Target, a co-chaperone DjlA N-terminal domain-containing protein from Thermoplasmata: MTQFDDICKEFEQLDPATFGAILREKSASVLSALSAITEDEETGAQVFLDFILMSMAADGKLAEAEFNLIKPGLEAFMGQEVPFEEAKRIFNKLQLNTNENKNVVDFMVDLLGQVSPQMKIDIITVCMLICAVDGRISGKEKAWIRQLIAE

Starting minibinder: QYSDLYLLQKFMRKNIKKVVKYFFEQADKLSDSYGLSPEAQKVVKKADKFLLKEIEGNGGRSERRREKYKKPVKEQIKFYKNL

Folding the sequences together gives this model.
Amino acid sequence: MTQFDDICKEFEQLDPATFGAILREKSASVLSALSAITEDEETGAQVFLDFILMSMAADGKLAEAEFNLIKPGLEAFMGQEVPFEEAKRIFNKLQLNTNENKNVVDFMVDLLGQVSPQMKIDIITVCMLICAVDGRISGKEKAWIRQLIAE
Amino acid sequence: QYSDLYLLQKFMRKNIKKVVKYFFEQADKLSDSYGLSPEAQKVVKKADKFLLKEIEGNGGRSERRREKYKKPVKEQIKFYKNL
Repeated sequence: MTQFDDICKEFEQLDPATFGAILREKSASVLSALSAITEDEETGAQVFLDFILMSMAADGKLAEAEFNLIKPGLEAFMGQEVPFEEAKRIFNKLQLNTNENKNVVDFMVDLLGQVSPQMKIDIITVCMLICAVDGRISGKEKAWIRQLIAE
Repeated sequence: QYSDLYLLQKFMRKNIKKVVKYFFEQADKLSDSYGLSPEAQKVVKKADKFLLKEIEGNGGRSERRREKYKKPVKEQIKFYKNL
């Protein structure tokens, strides 16, 4: 039994109010730090969202709770309502992705090796919260988080 | 041909401020209050201690690799913007 699995269980068992409070505080901290290191608020925001999206896509199975976090943003730029089943089909295909995903992952991993230890911790915490939002962190999601830790 | 994730990222880039705003609004809807309760602080502290131990236990592997190749952060940002 690993201490990592124990921490994952802690995150899986968060009540919604506790989950939301931690997510908001850590996400605000991460976004601020990313904006500073990239010296550009838009680039920092894009990097922030890439961590979230890759965490949601880690096992290729979009949970409804994960979808709800991004649904208003997705519908705003699509200009229409986006049904969960349509979003789920898109995310199910992400496991088949290509050199472009590798390039984004390589950048994210290299960036984590260059930020302060506390910023790396905060980014990983946000990613774990995203993976845990439906009450379970899958084996593939654990593998994604371990990759972020090791680099 | 581009991956679905890559296409989604490109679309969201055009509206990045709105996407971030809505993400925080969803986090706010989950939270009943401003700040962290004692229970939330305990979870965060436990996670912080574990993650710091793991990062330090990996012996700065990424730092040694980065030092050997010496990739400037600005060049990494430039590469990322062109993805």

All structures and outcomes described here are computed predictions, plausible but not verified by measurement.

## Mutant 1

Together, F23Q, L51H, K81Y and L83N are predicted to weaken binding, so the starting design remains the incumbent. Binder Phe23, in helix 1, sits among target Leu23, Phe48, Ile52, Leu69 and Ile130, whereas glutamine meets Phe77 in a shifted pose. Leaving that hydrophobic cluster probably costs, although His51 and Asn83 also lose contacts. Tyr81 trades a salt bridge with target Asp40 for a hydrogen bond to Asp50.

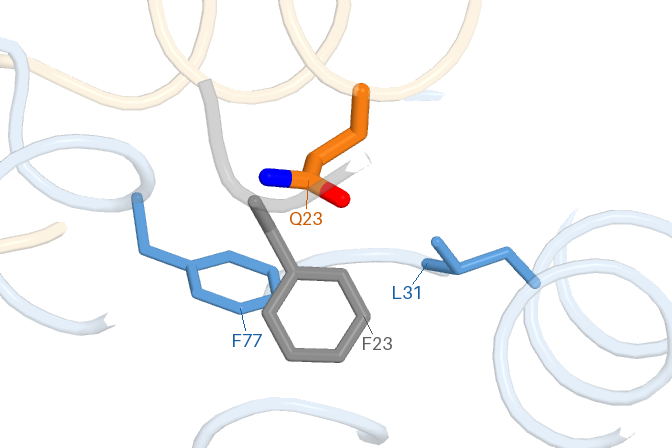
F23Q near target Leu31 and Phe77, with the old binder overlaid on the new pose (old side chain gray, new orange, target residues blue). These views use one predicted model apiece and draw its polar contacts as dashes; a bond that most other predictions lack is treated as absent in the text.

## Mutant 2

Q9F, V44T, F50L and L52M leave predicted binding about the same and are dropped. Binder position 9 exchanges a hydrogen bond to target Asp50 for nonpolar contact with Leu53 and Phe91. In helix 2, the smaller Leu50 loses target Gln3 and Phe4 while Met52 adds Pro117, so gains may offset losses.

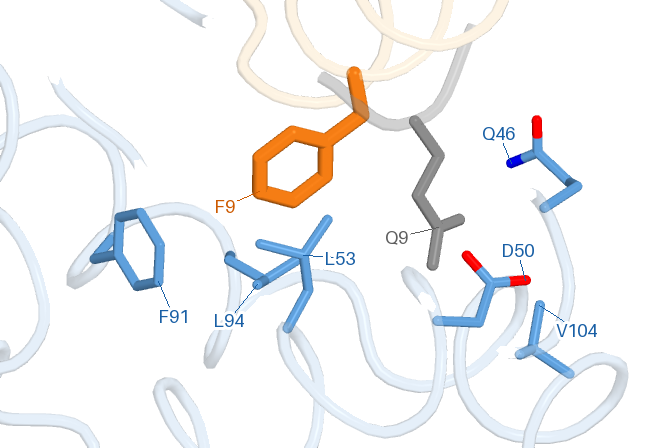
Q9F with target Asp50, Leu53 and Phe91.

## Mutant 3

The swaps D4Y, A27I, Y34D and A47V are predicted to improve binding, making this the incumbent. Binder Tyr4 rests against target Leu94, Ile27 adds target Gly20 to Leu23 and Arg24, and Val47 reaches target Ile7 as well as Phe11. Asp34 has no lasting partner. Fuller nonpolar packing is a plausible cause, but no swap is isolated.

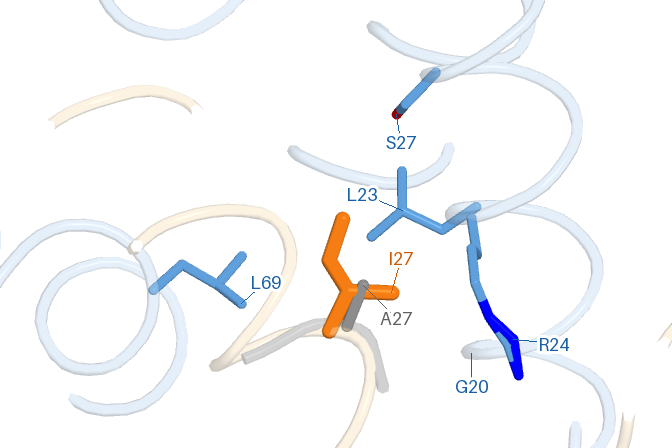
A27I with target Gly20, Leu23 and Arg24.

## Mutant 4

With L5H, F24M and F50E, binding is predicted to change little, and the incumbent stays. Binder His5 loses target Met54 and Leu94, Met24 trades target Arg24 and Leu31 for Phe48, and Glu50 lies near the like charge of target Glu10. The contacts do not explain this tolerance.

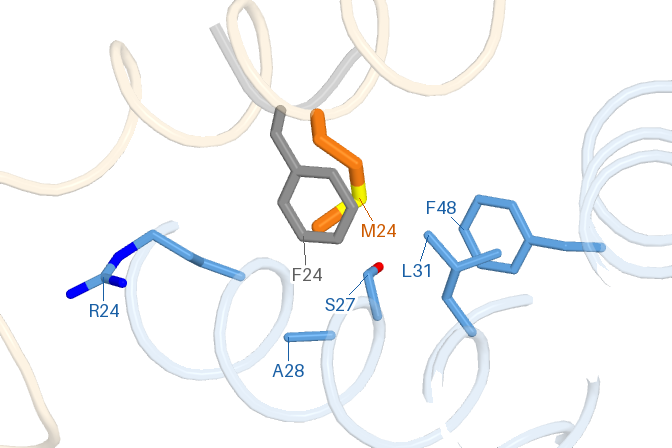
F24M with target Ser27, Ala28, Leu31 and Phe48.

## Mutant 5

N15M, K17N, S33W and E63S are predicted neither to boost nor to diminish binding, and none is kept. In a binder loop, Trp33 lies against target Ala21 and Arg24 and hydrogen-bonds to the Ala21 backbone. Position 15 moves from target Phe77 to Ala76. Binder Arg13 loses a salt bridge with target Asp50, possibly cancelling any gain.

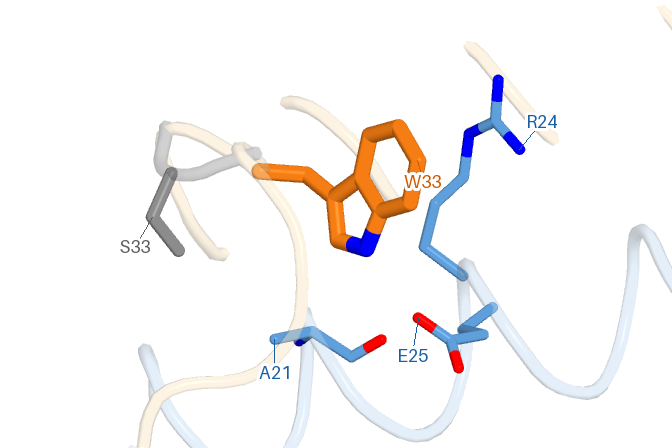
S33W with target Ala21, Arg24 and Glu25.

## Mutant 6

Pairing Y22W with Y69N has no clear predicted effect on binding, so the incumbent stands. The larger ring of binder Trp22 extends from target Pro72 to Gly73 and Ala76, apparently to little advantage. Neither residue at binder position 69 consistently engages the target.

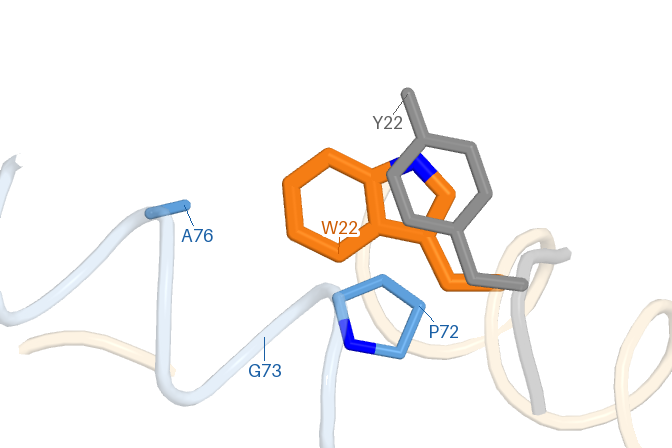
Y22W with target Pro72, Gly73 and Ala76.

## Mutant 7

After Y4I, M12R, Q26I and V47A, predicted binding holds level, and the swaps are discarded. Binder positions 4, 12 and 47 lose target Leu94, Leu49 and Ile7, respectively, while Ile26 keeps glutamine's partners. This hints that Tyr4 and Val47 are not essential to the gain in mutant 3.

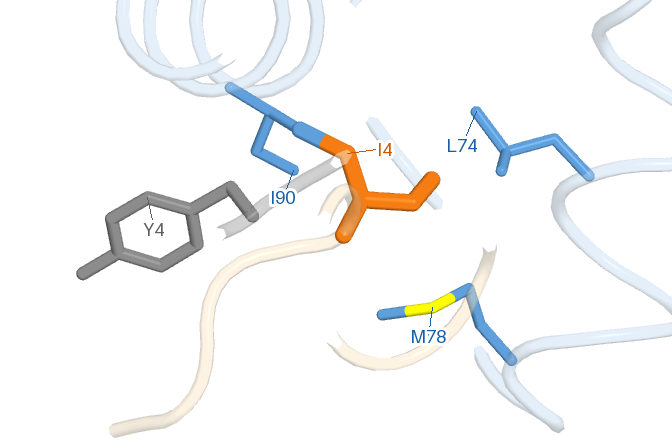
Y4I in overlaid poses, with target Leu74, Met78 and Ile90.

## Mutant 8

E25K and P72E are predicted to strengthen binding, and both join the incumbent. Direct contacts explain little: binder Lys25 has no stable partner, and Glu72 only grazes target Asp110. Removing proline, which interrupts backbone hydrogen bonding, may steady helix 3. Elsewhere, the salt bridge of binder Arg13 moves from target Asp50 to Asp40.

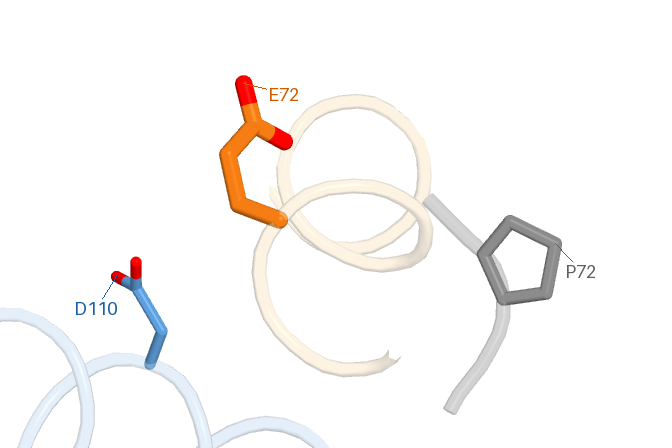
P72E in overlaid poses, with target Asp110.

## Mutant 9

The combination of L5F, L8F, I16A and K46S is predicted to impair binding and is dropped. Both new phenylalanines find hydrophobic partners, including target Leu53. However, binder Ala16 no longer reaches target Glu42 and Leu49, and Ser46 forfeits a salt bridge with target Glu10. These shorter side chains may account for the loss.

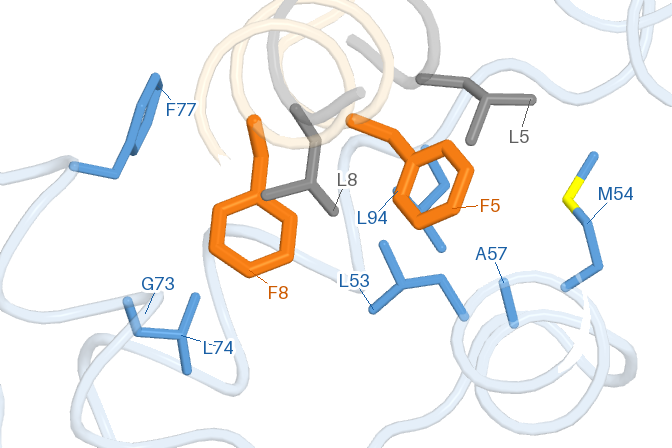
L5F and L8F in overlaid poses, with target Leu53, Met54, Leu74 and Leu94.

## Mutant 10

L5T, R13S, D32E and I77T are predicted to diminish binding sharply, leaving the incumbent in place. Binder Ser13 lacks arginine's salt bridge with target Asp40 and hydrogen bond to Thr43. Thr5 withdraws from target Met54, Leu94 and Val104, and Thr77 leaves target Thr38 and Phe107 for Thr43. Polar and hydrophobic losses probably compound.

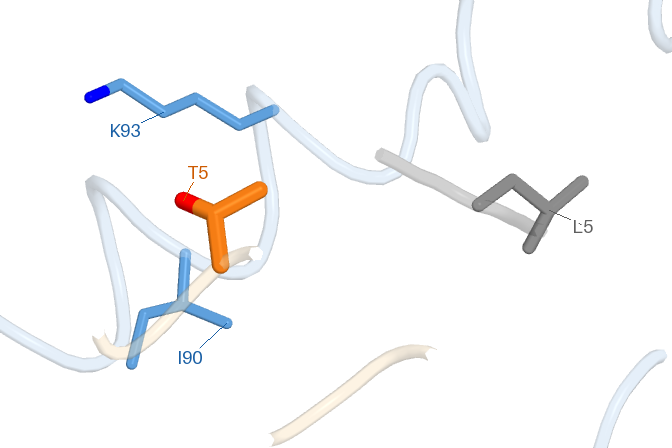
L5T in overlaid poses, with target Ile90 and Lys93.

## Mutant 11

Introducing S3D, D28Y, S33Y and L52I leaves modelled binding essentially unchanged, and none carries forward. Binder Tyr28 replaces a salt bridge to target Arg24 with packing, while Asp3 sits near the similarly charged target Glu100. Tyr33 retains a backbone hydrogen bond to target Arg24, which needs no particular side chain, and Ile52 still meets target Ile121.

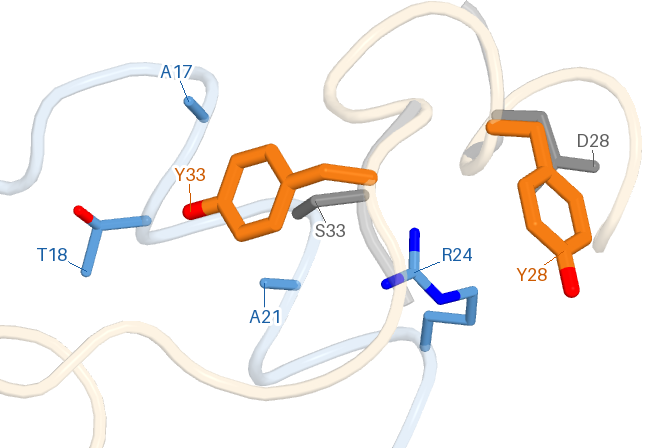
S33Y and D28Y with target Ala17, Ala21 and Arg24.

## Mutant 12

With S3T, G60R and Y80H, binding is predicted to weaken, so the incumbent stays. Binder Tyr80, in helix 3, nestles against target Gln46, Val47 and Phe107 and hydrogen-bonds to Asp50. Histidine keeps only Phe107, probably because it is too short to span the site. Binder Thr3 also loses target Glu100.

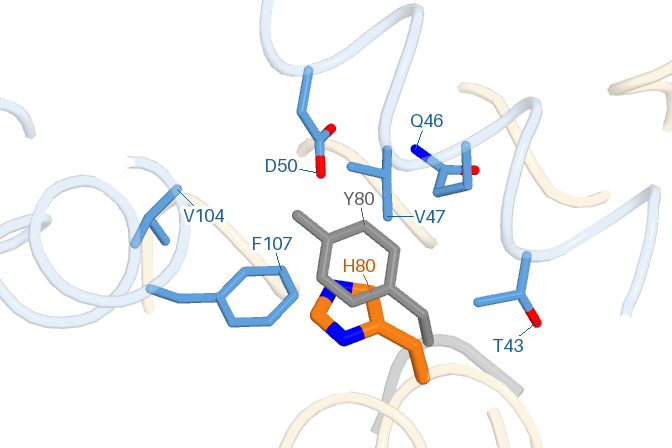
Y80H with target Gln46, Val47, Asp50 and Phe107.

## Mutant 13

Y4E, G35A, Y69I and I77N are predicted to diminish binding and are not retained. Binder Asn77 only brushes target Thr38 and loses Phe107, suggesting, as with threonine, that a polar residue suits this spot poorly. Glu4 also gives up a hydrogen bond to target Lys93 and may share the responsibility.

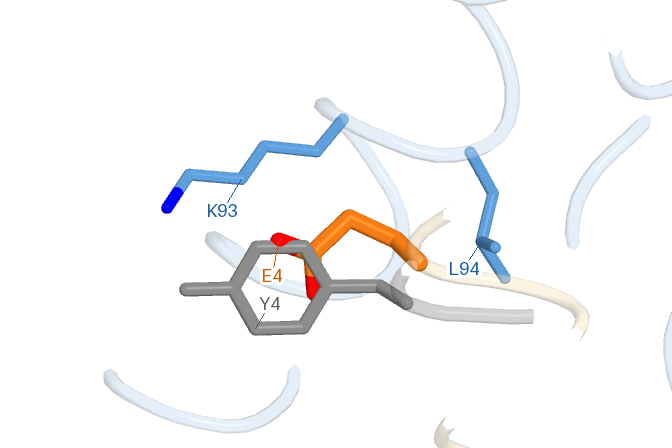
Y4E with target Lys93 and Leu94.

## Mutant 14

Combined, L5M, G35S, L51M and Y80E are predicted to impair binding severely, and the incumbent stands. Binder Glu80 keeps none of tyrosine's contacts, plausibly because it lacks the ring and is repelled by target Asp50. Met5 retains only target Leu94. Any benefit from Met51 reaching target Met128 appears outweighed.

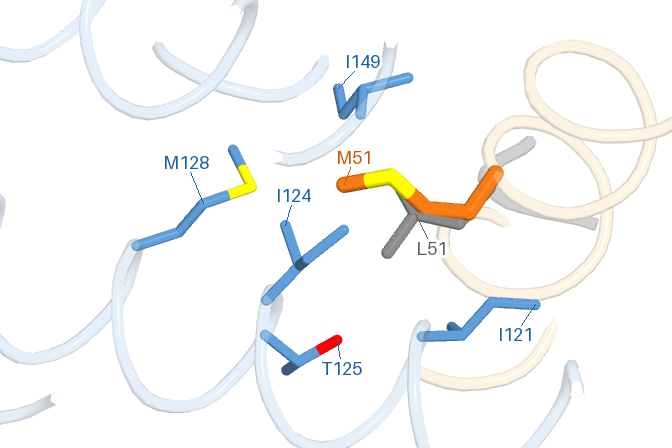
L51M with target Ile121, Ile124, Met128 and Ile149.

## Mutant 15

The pair V20A and Q26H is predicted to weaken binding greatly and is discarded. Binder Val20 makes only glancing contact before it is shortened, and position 26 shifts from target Leu69 to Pro72. These local changes hardly explain so large an effect, although contacts lost at binder positions 3 to 5 suggest that helix 1 sits differently.

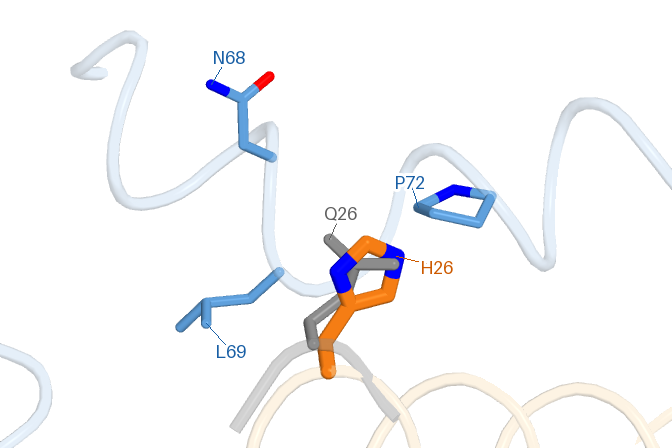
Q26H with target Asn68, Leu69 and Pro72.

## Mutant 16

V19I, Y22W and S33K are predicted to boost binding and enter the incumbent. Binder Ile19 keeps target Leu49 and adds Pro72 and Gly73, while Trp22 gains a hydrogen bond to the backbone of target Asn68. Lys33 preserves the backbone bond to target Arg24. Since mutant 6 also contains Y22W and is neutral, the gain may depend on Ile19 or on the changed background.

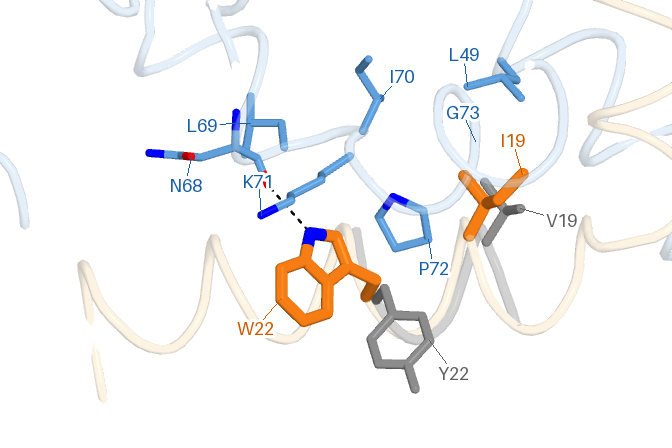
Y22W and V19I with target Leu49, Asn68, Pro72 and Gly73.

## Mutant 17

The swaps I16K, K17I, K33E and A40Y are predicted to diminish binding substantially, and none is kept. Binder Lys16 loses target Ala45 and Leu49, nonpolar partners that probably suit isoleucine better. Ile17 cannot form lysine's salt bridge with target Glu42. The wider reach of Tyr40, to target Ala21 and Glu25, apparently cannot compensate.

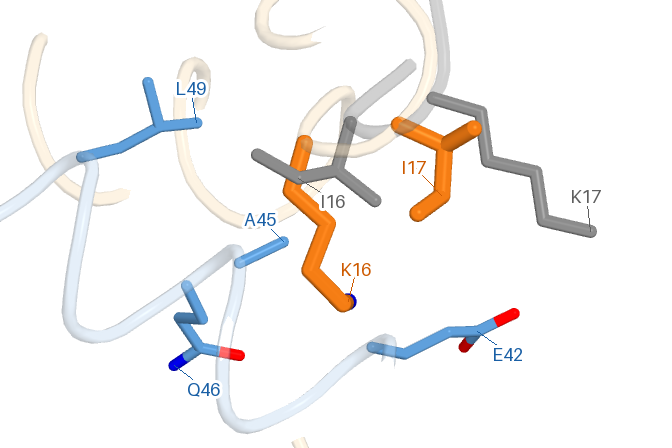
I16K and K17I with target Glu42, Ala45, Gln46 and Leu49.

## Mutant 18

Together, L5D, I27L, V43S and K70E are predicted to impair binding, so the incumbent remains. Binder Asp5 detaches from target Leu94, Asn101 and Val104, and Leu27 loses target Gly20. Ser43 abandons target Leu14 and Ile22 for a hydrogen bond to Glu10. Reduced hydrophobic contact across these sites is a likely cause.

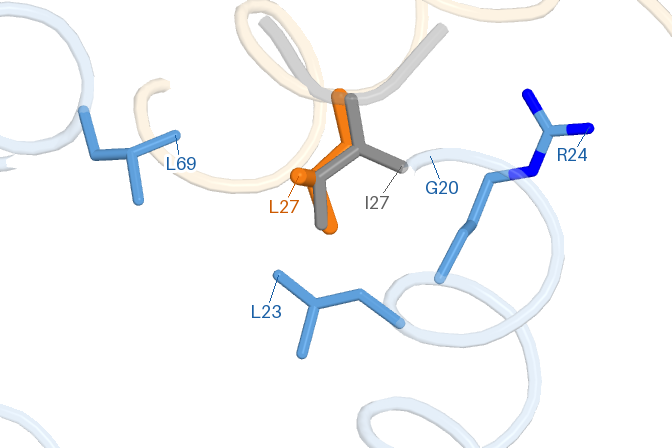
I27L with target Gly20, Leu23, Arg24 and Leu69.

## The resulting design

The best design carries D4Y, V19I, Y22W, E25K, A27I, S33K, Y34D, A47V and P72E, which together are predicted to strengthen binding greatly over the start.

Its sequence: QYSYLYLLQKFMRKNIKKIVKWFFKQIDKLSDKDGLSPEAQKVVKKVDKFLLKEIEGNGGRSERRREKYKKEVKEQIKFYKNL

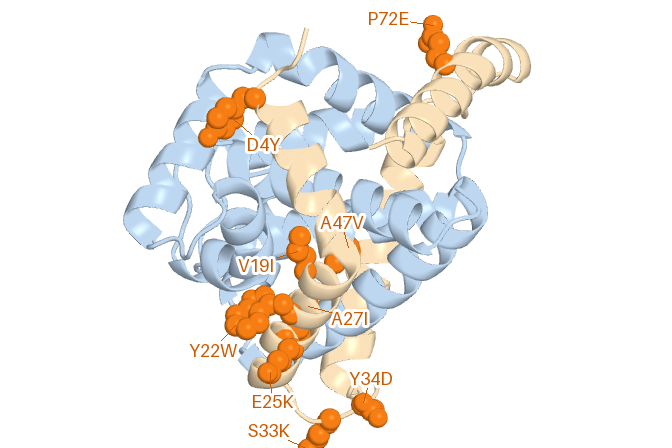
The final complex, with the target pale blue, the binder pale orange and side chains that differ from the start as orange spheres.

## What the target wants

The predictions favor broad hydrophobic contact supported by polar pairs, although every mutant combines swaps, so preferences at single positions are inferences.

Along binder helix 1, they favor Ile16 against target Ala45 and Leu49, Phe23 in the cluster around target Phe48, and Ile27 against target Gly20 and Leu23. Ile19 and Trp22 suit the surface around target Pro72, while the basic Arg13 and Lys17 complement target Asp40 and Glu42. In helix 2, nonpolar residues at 43, 47 and 51 cover target Ile22, Phe11 and Ile121, respectively, and Lys46 pairs with target Glu10. Helix 3 is best served by Ile77 against target Phe107 and by Tyr80, which combines a large ring with a hydrogen bond to target Asp50.

The predictions disfavor a small or charged residue at binder position 16, polar residues at 23, 43 or 77, histidine or glutamate at 80, and V20A combined with Q26H. Leucine is the cautious choice at position 5, though one mutant tolerates histidine there. Binder positions 28, 33 and 50 appear more accommodating.